The target is a ParB-like nuclease domain-containing protein from Amycolatopsis marina, possibly just one domain of it: MFGRFIRTELNWDAAARSGCHVSTRNCRLRTELGEFHTVWYLGPHGGRAGVNDPSARPLRVREAGAPALLTAERNLVVREFENEFVRAGAPATLELPVYETESGVRILLDGNHRAVAAHRSGLPVDLLIHRLHGPADAAILPDLVHYRG

The starting design is a helical minibinder of 63 residues: MEENDEELLAFAEVLARNKVIGNPKEKEIMRDIEDRTPRLRAEGKSPLEIVKEIQEFLRERFR

Co-folded model of the target and the binder:
Amino acid sequence: MFGRFIRTELNWDAAARSGCHVSTRNCRLRTELGEFHTVWYLGPHGGRAGVNDPSARPLRVREAGAPALLTAERNLVVREFENEFVRAGAPATLELPVYETESGVRILLDGNHRAVAAHRSGLPVDLLIHRLHGPADAAILPDLVHYRG
Amino acid sequence: MEENDEELLAFAEVLARNKVIGNPKEKEIMRDIEDRTPRLRAEGKSPLEIVKEIQEFLRERFR
């Protein structure tokens, strides 16, 4: 189950050569969490799509929680995390790695299921956001093809 | 810059923690990763070489 949700890896050499740098920030805003892009995509006819589909649209955390947009497996994982957050009580605490471009595009590099679960739960959030800052360059991260600069 | 590469290594460790959350062996896997960095530094590996070793370890572990 776990391994099926590992996304395309960063090209670490390309990130280093491009001068990517890291910053860390706290955030308690569920609305900001909702604006992060997942690595999940919607096709032009409303079905799911992959990163390699040129017509695909990346989904934000606030969009990706709709059960109709998730596979049964993804939905199960999201529900499991949601239940854990509810049992633990407020706030939903997350440590999230994010790729951020100069134009302000923010893509979750991992933690998509937990981010969607936390957002969908409606609980207050307490986010520690580790940001890898870099250009919108698909050589670094294939997902960036959808955010061309 | 070598400071940049150290930042990338720290970030890769954040990514590793995210990949293992929810795994029944989460603590064991994280301990293996955390023990690996000091060993690889003692062997003279650069920060980027350590990143790649961590990523390879995760690939093998979750094949």

The site combines a target helix bearing W12, D13 and A16, strands bearing V22, E95, P97, H130 and L132, and a stretch running from the loop residues L109 and D110 to R114. Much of this surface is nonpolar, with charges around the rim. The binder lays its first helix across it, while its third helix meets target W12, D13 and A16. All the structures and changes in binding here come from computation, not measurement. Each variant makes its replacements in the current lead, which at first is the starting design.

Here's my read on N23T, K52R, R59Q and F62D: probably no real difference in predicted affinity. On the binder's third helix, R52 keeps the lysine's salt bridge to target D13, D62 forms a new one with target R7, and position 59 stays clear of the target. The loop residue T23 picks up target F5. These extra contacts bring no net benefit, so the starting design stays.

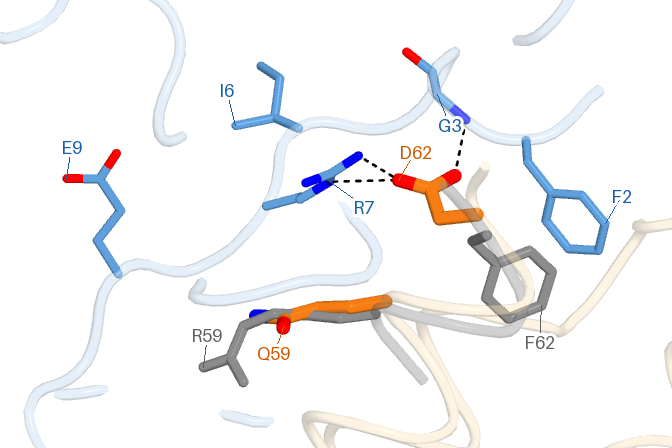
F62D and R59Q near target G3, I6, R7 and E9, with old side chains in gray, new ones in orange and target residues in blue. Here and below, any dashes link polar atoms that lie close in one sampled model; the text counts only contacts that most of the models share.

There is reason to expect that F11L, I21L, N23P and R59F make binding far weaker. The variant has no reliable modelled pose, so only the old contacts can guide us. Binder F11, in the first helix, lay among target W12, V22, P97, L109, H130 and L132, and binder I21 rested on target R114. Losing the broad ring is a plausible cause, though the other replacements could contribute.

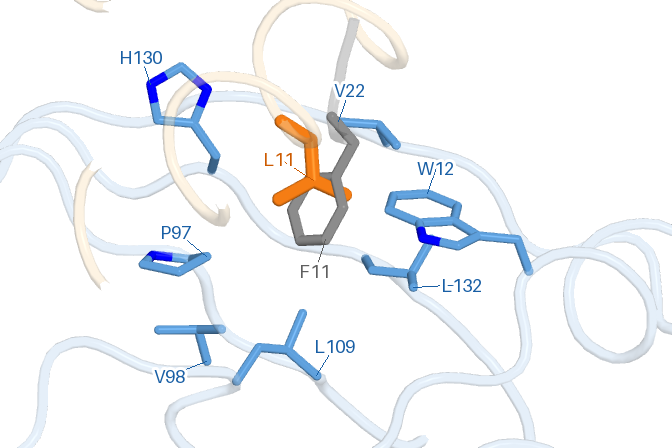
F11L among target W12, V22, P97, L109, H130 and L132.

With N4R and F62L in place, predicted binding is stronger, and this variant becomes the current lead. The contacts don't explain why. Near the start of the binder, N4 gives up a hydrogen bond to the backbone of target C20, and at the far end F62 gives up a faint touch on target G3. Neither new side chain finds a steady partner in this model.

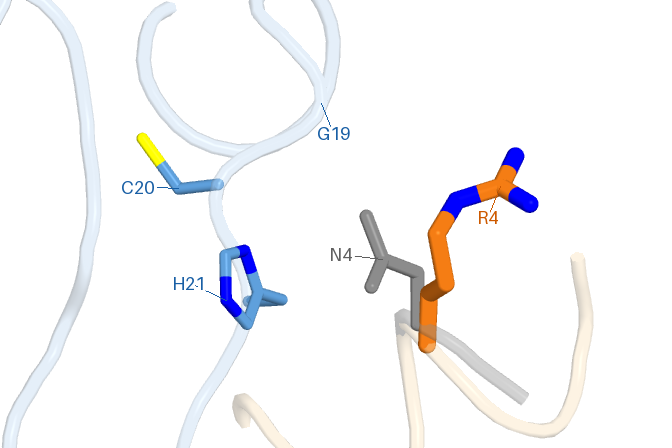
N4R beside target G19, C20 and H21.

My read on L15H, R17M, K19Q and R63P is a likely loss in predicted affinity. Binder L15 sat against target W12, P97 and L109, whereas the more polar histidine leaves P97 and meets D110. Further along the first helix, M17 merely rests on target E95 and Q19 only grazes target D110, so both salt bridges are gone. P63 stays off the target. Poorer nonpolar packing and lost charge pairing could each matter.

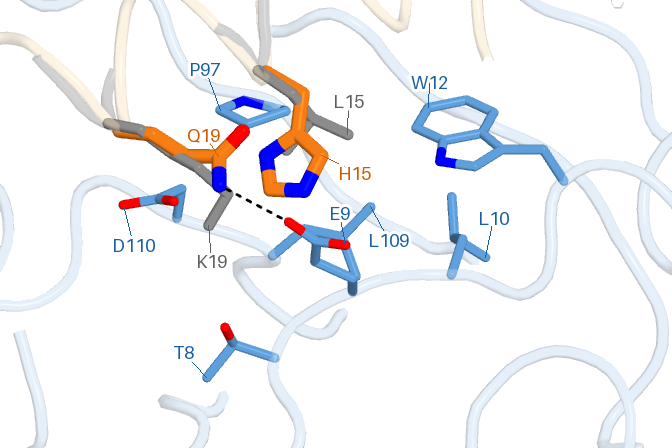
L15H and K19Q near target W12, P97, L109 and D110.

The combination of L8M, F11I, K19N and K52N can be expected to weaken binding greatly, and it yields no trustworthy pose. In the current lead, binder L8 covers target W12 and A16, binder F11 fills the nonpolar patch, and the two lysines pair with target D110 and D13. With so much disturbed at once, the blame can't be assigned.

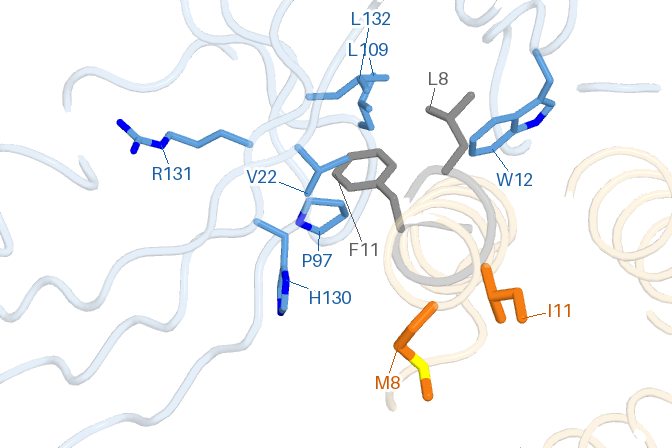
F11I and L8M, with the variant laid onto the earlier design's pose, near target W12, V22, P97 and L132.

With D5S, R17H, N18L and K52E in place, predicted binding is about the same as for the current lead. S5 loses a marginal contact with target A16, and H17 drops the salt bridge to target E95. L18 lies against E95 and target P97 but cannot make the asparagine's hydrogen bond to the E95 backbone. E52 even puts a negative charge near target D13. I infer that the salt bridges from binder positions 17 and 52 are dispensable, unless the leucine is compensating.

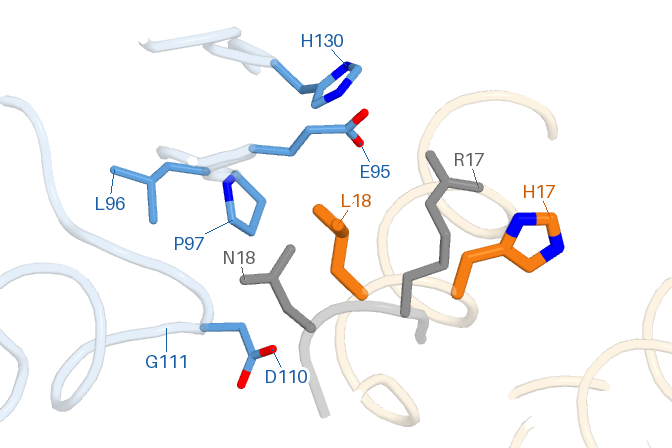
N18L and R17H near target E95, P97, D110 and H130.

Here's my read on K19R and N23H: probably a gain in predicted affinity, and both are carried into the new lead. Binder K19 formed a salt bridge with target D110, while R19 is modelled as lying against that residue. Position 23 has no steady partner before or after. Arginine's broad, flat end may suit this edge of the site, but the contacts offer no clear explanation, and neither replacement is tested alone.

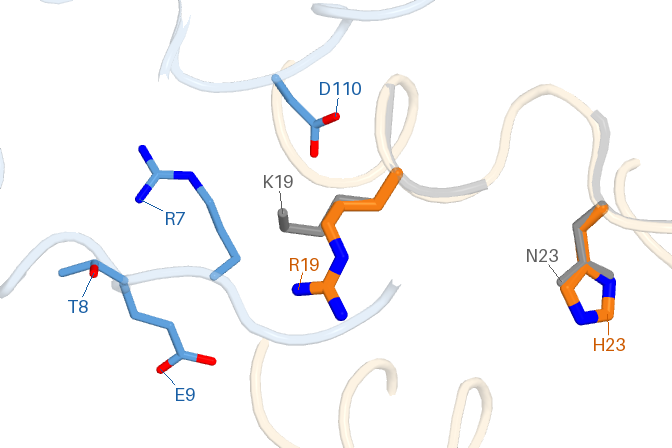
K19R and N23H near target R7, T8, E9 and D110.

There is reason to expect that L8F and F11I make binding weaker. Binder position 8 expands from touching target A16 to covering W12, A15, C20, V22 and L132 as well. Meanwhile, I11 no longer reaches target P97 and L109, and binder E7 loses its hydrogen bond to the backbone of target V22. A ring one helical turn away apparently cannot stand in for the ring at position 11.

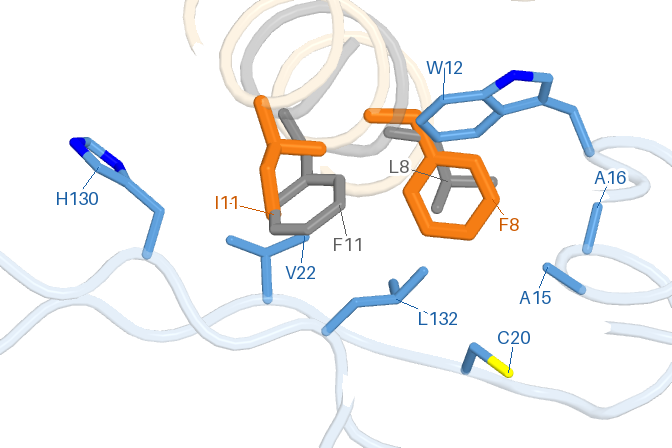
F11I and L8F among target W12, A16, C20, V22, H130 and L132.

With F11V and R63L in place, modelled binding is weaker than for the current lead. The small valine keeps target W12 and V22 but falls short of P97, L109, H130 and L132. Binder L8 takes up some nearby surface, while binder L15 loses target L109. Since the terminal position 63 has no steady contact in either form, the underfilled patch around position 11 is the likelier cause.

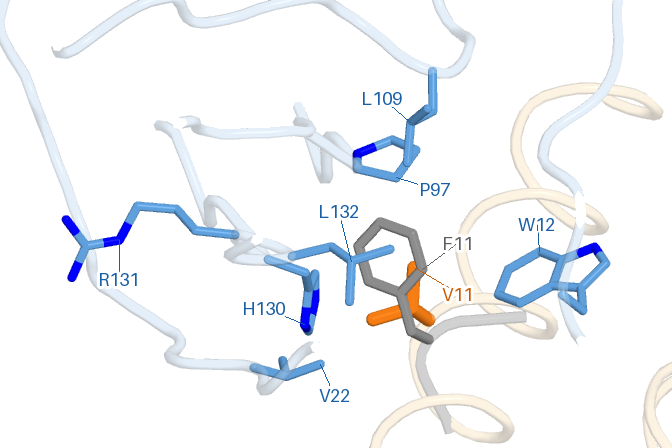
F11V near target W12, V22, P97, L109, H130 and L132.

For L15I and R59I, my read is probably no real change in predicted affinity. Binder I15 meets the same target residues as the leucine did, W12, P97 and L109, and position 59 remains out of contact. This spot seems content with either nonpolar side chain of that size. The current lead stays.

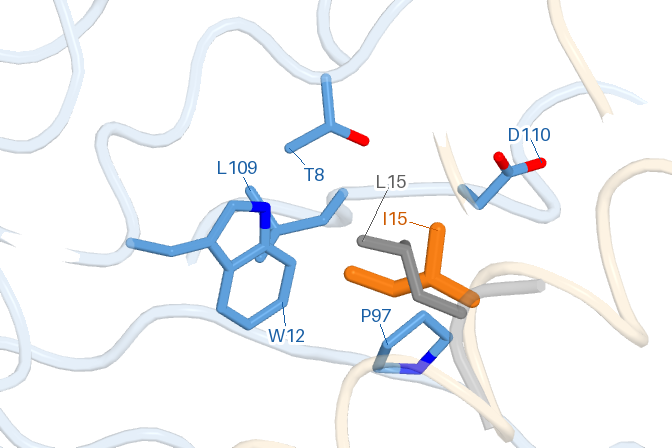
L15I beside target W12, P97 and L109.

F11M together with R17L is expected to make binding far weaker. Methionine retains most of the ring's partners but loses target L109, and binder L15 comes away from target W12. L17 gives up the salt bridge to target E95. That bridge was lost earlier without evident cost, which points toward position 11. A flexible chain may reach much of the same surface without filling it as a flat, rigid ring does.

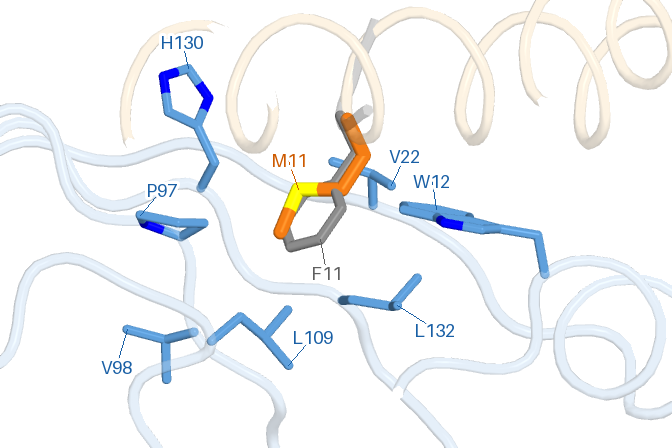
F11M among target W12, V22, P97, L109, H130 and L132.

With E7Q and F11H in place, predicted binding is far weaker. Binder Q7 still rests on target V22 but loses the hydrogen bond to its backbone. H11 touches all the target residues that the phenylalanine did, so the difference may lie in chemistry: histidine is smaller and has polar nitrogens that are costly to bury against nonpolar side chains. The lost hydrogen bond could also contribute.

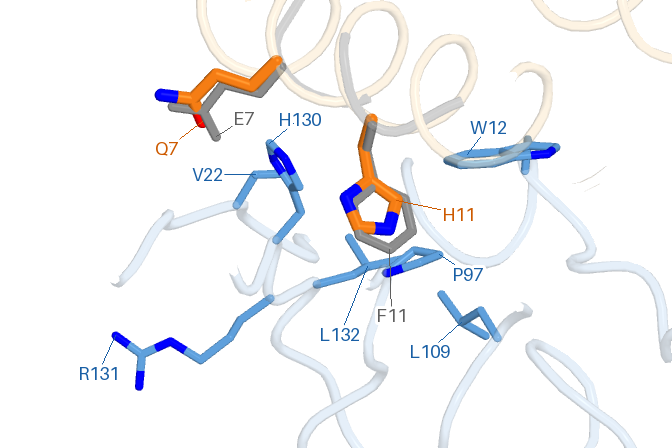
F11H and E7Q near target W12, V22, P97, L109 and H130.

Here's my read on E7S, N18S, L48I and V51A: probably a gain in predicted affinity, making this the current lead. Binder S18 gives up the asparagine's hydrogen bond to the target E95 backbone, but keeps one to target R114 and adds one to target D110. A hydroxyl can both donate and accept, which suits these opposite charges. S7 stays on target V22 without the backbone hydrogen bond.

On the third helix, I48 settles against target W12 and A16, which the leucine only brushed, and A51 still touches W12. Binder R19 also gains a hydrogen bond to the backbone of target T8. Smaller side chains may let the helices seat more closely, but the credit belongs to the whole set.

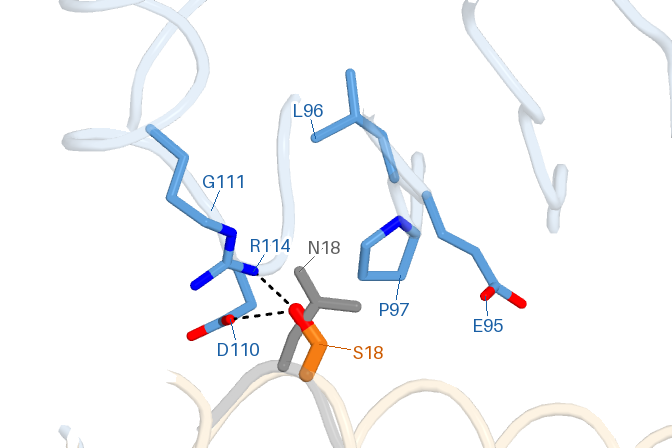
N18S beside target E95, P97, D110 and R114.

There is reason to expect that L15F and L58Y make binding weaker. Binder F15 keeps target P97 and L109 and extends to L10 and D110, while Y58 loses the leucine's light touch on target I6. Even a regained salt bridge between binder R19 and target D110 doesn't rescue the variant. The contacts show no obvious defect, though a ring may fit position 15 less well than leucine or isoleucine.

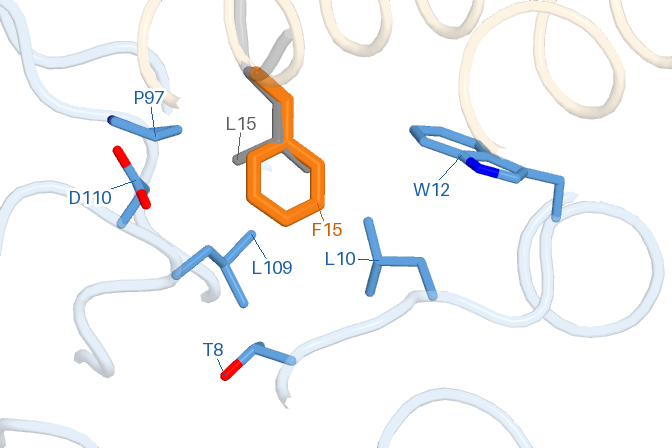
L15F near target L10, W12, P97, L109 and D110.

With V20A and I21K in place, predicted binding is about the same, and neither is kept. Binder position 20, at the end of the first helix, has no steady target contact either way. In the following loop, K21 only skims target R114, where the isoleucine lay against it. Binder R17 regains its salt bridge to target E95. Either these edge contacts matter little or their changes cancel.

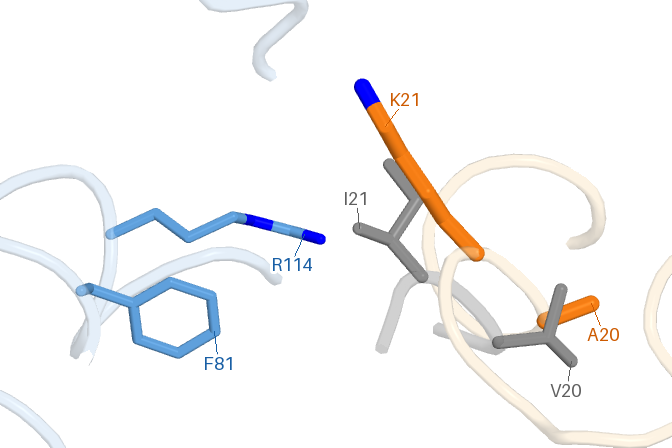
I21K and V20A near target F81 and R114.

My read on S7M, S18D, Q55Y and L62V is a large loss in predicted affinity. Binder D18 forms a salt bridge with target R114, but it also places a negative charge beside target D110, where serine made a hydrogen bond. On the third helix, Q55 had hydrogen bonds to target W12 and the L10 backbone; tyrosine trades them for one to the T8 backbone and packing against W12. V62 shifts from target I6 to G3, and M7 stays on target V22. Repulsion and the disrupted glutamine bonds are both plausible causes.

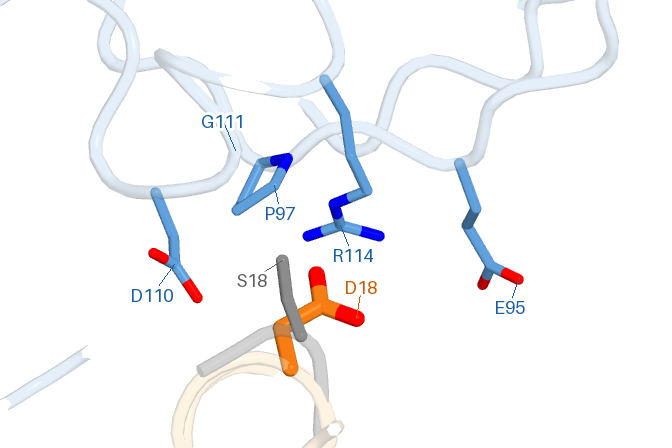
S18D near target P97, D110 and R114.

V20A with R36K should leave predicted binding neither stronger nor weaker. Neither binder position, the latter on the second helix, holds a steady contact before or after. Mild changes away from the interface appear to be tolerated, and the current lead stands.

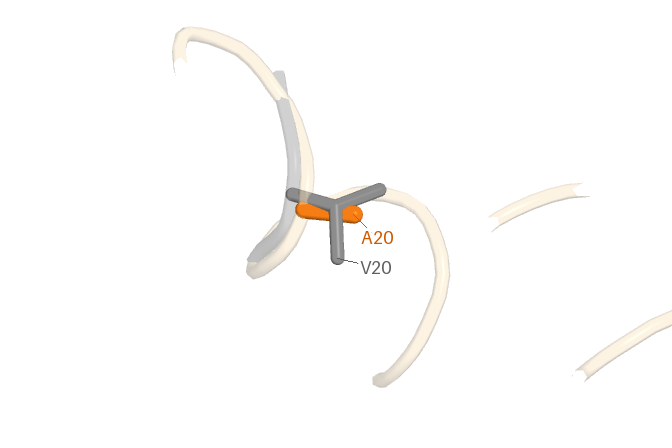
V20A, with no target residue close enough to be drawn.

With R17K and V20A in place, modelled binding again matches the current lead, which is retained. Binder R17 has no steady partner in that design, and neither K17 nor A20 finds one. This fits the view that pairing with target E95 is optional.

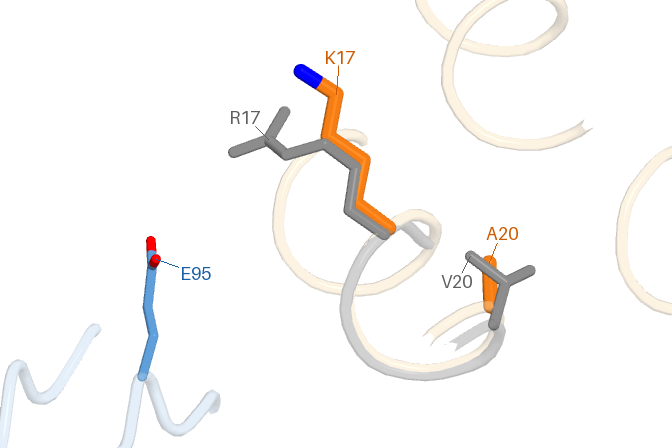
V20A and R17K, with target E95 nearby.

Here's my read on S7M, F11I, V14H and I48Y: probably a steep drop in predicted affinity. Several binder residues gain partners. M7 extends from target V22 to S23 and T24, H14 leaves target H130 and hydrogen bonds to D110, and Y48 bonds to the backbone of target C20. But I11 retains only target H130, and binder L8 loses target A16 and C20. New contacts around the edge seem unable to repay the loss of central packing.

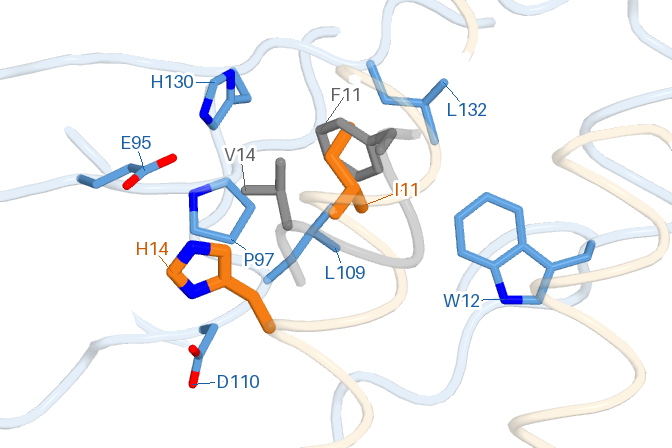
F11I and V14H near target W12, E95, P97, D110 and H130.

The best design overall carries N4R, E7S, N18S, K19R, N23H, L48I, V51A and F62L. It has a confidently modelled interface and is predicted to bind far more strongly than the starting design: MEERDESLLAFAEVLARSRVIGHPKEKEIMRDIEDRTPRLRAEGKSPIEIAKEIQEFLRERLR

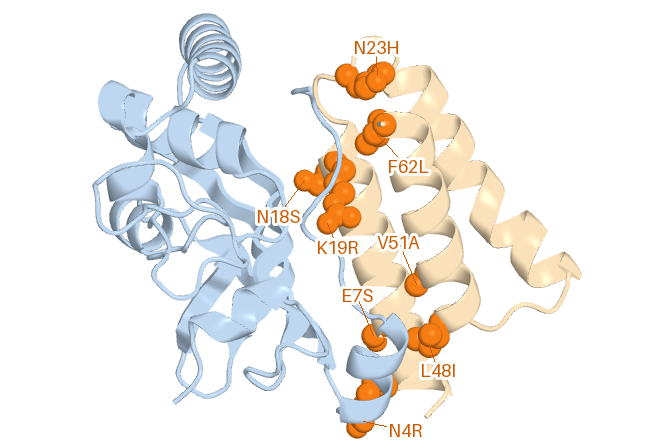
The whole final complex, with the target in pale blue, the binder in pale orange and side chains that differ from the start as orange spheres.

Above all, the predictions favor phenylalanine at binder position 11, against target V22, P97, L109, H130 and L132. Every variant with leucine, isoleucine, valine, methionine or histidine there fares worse, although each has other replacements too. Beside it, they favor leucine or isoleucine at binder position 15 over either ring tried, and the best design keeps L8 against target A16 and C20. Its third helix surrounds target W12 with the compact, nonpolar I48 and A51 and a hydrogen bond from Q55.

At the polar rim, the favored design has a small, neutral serine at binder position 18, bridging target D110 and R114, and an arginine at 19 reaching D110 and the T8 backbone. Both arrived with other replacements, so their individual worth is uncertain. Binder positions 17, 20 and 36 look permissive toward mild changes. The predictions argue against an acid next to target D110, against polar or undersized side chains in the central patch, and against trading that packing for extra contacts at the edge.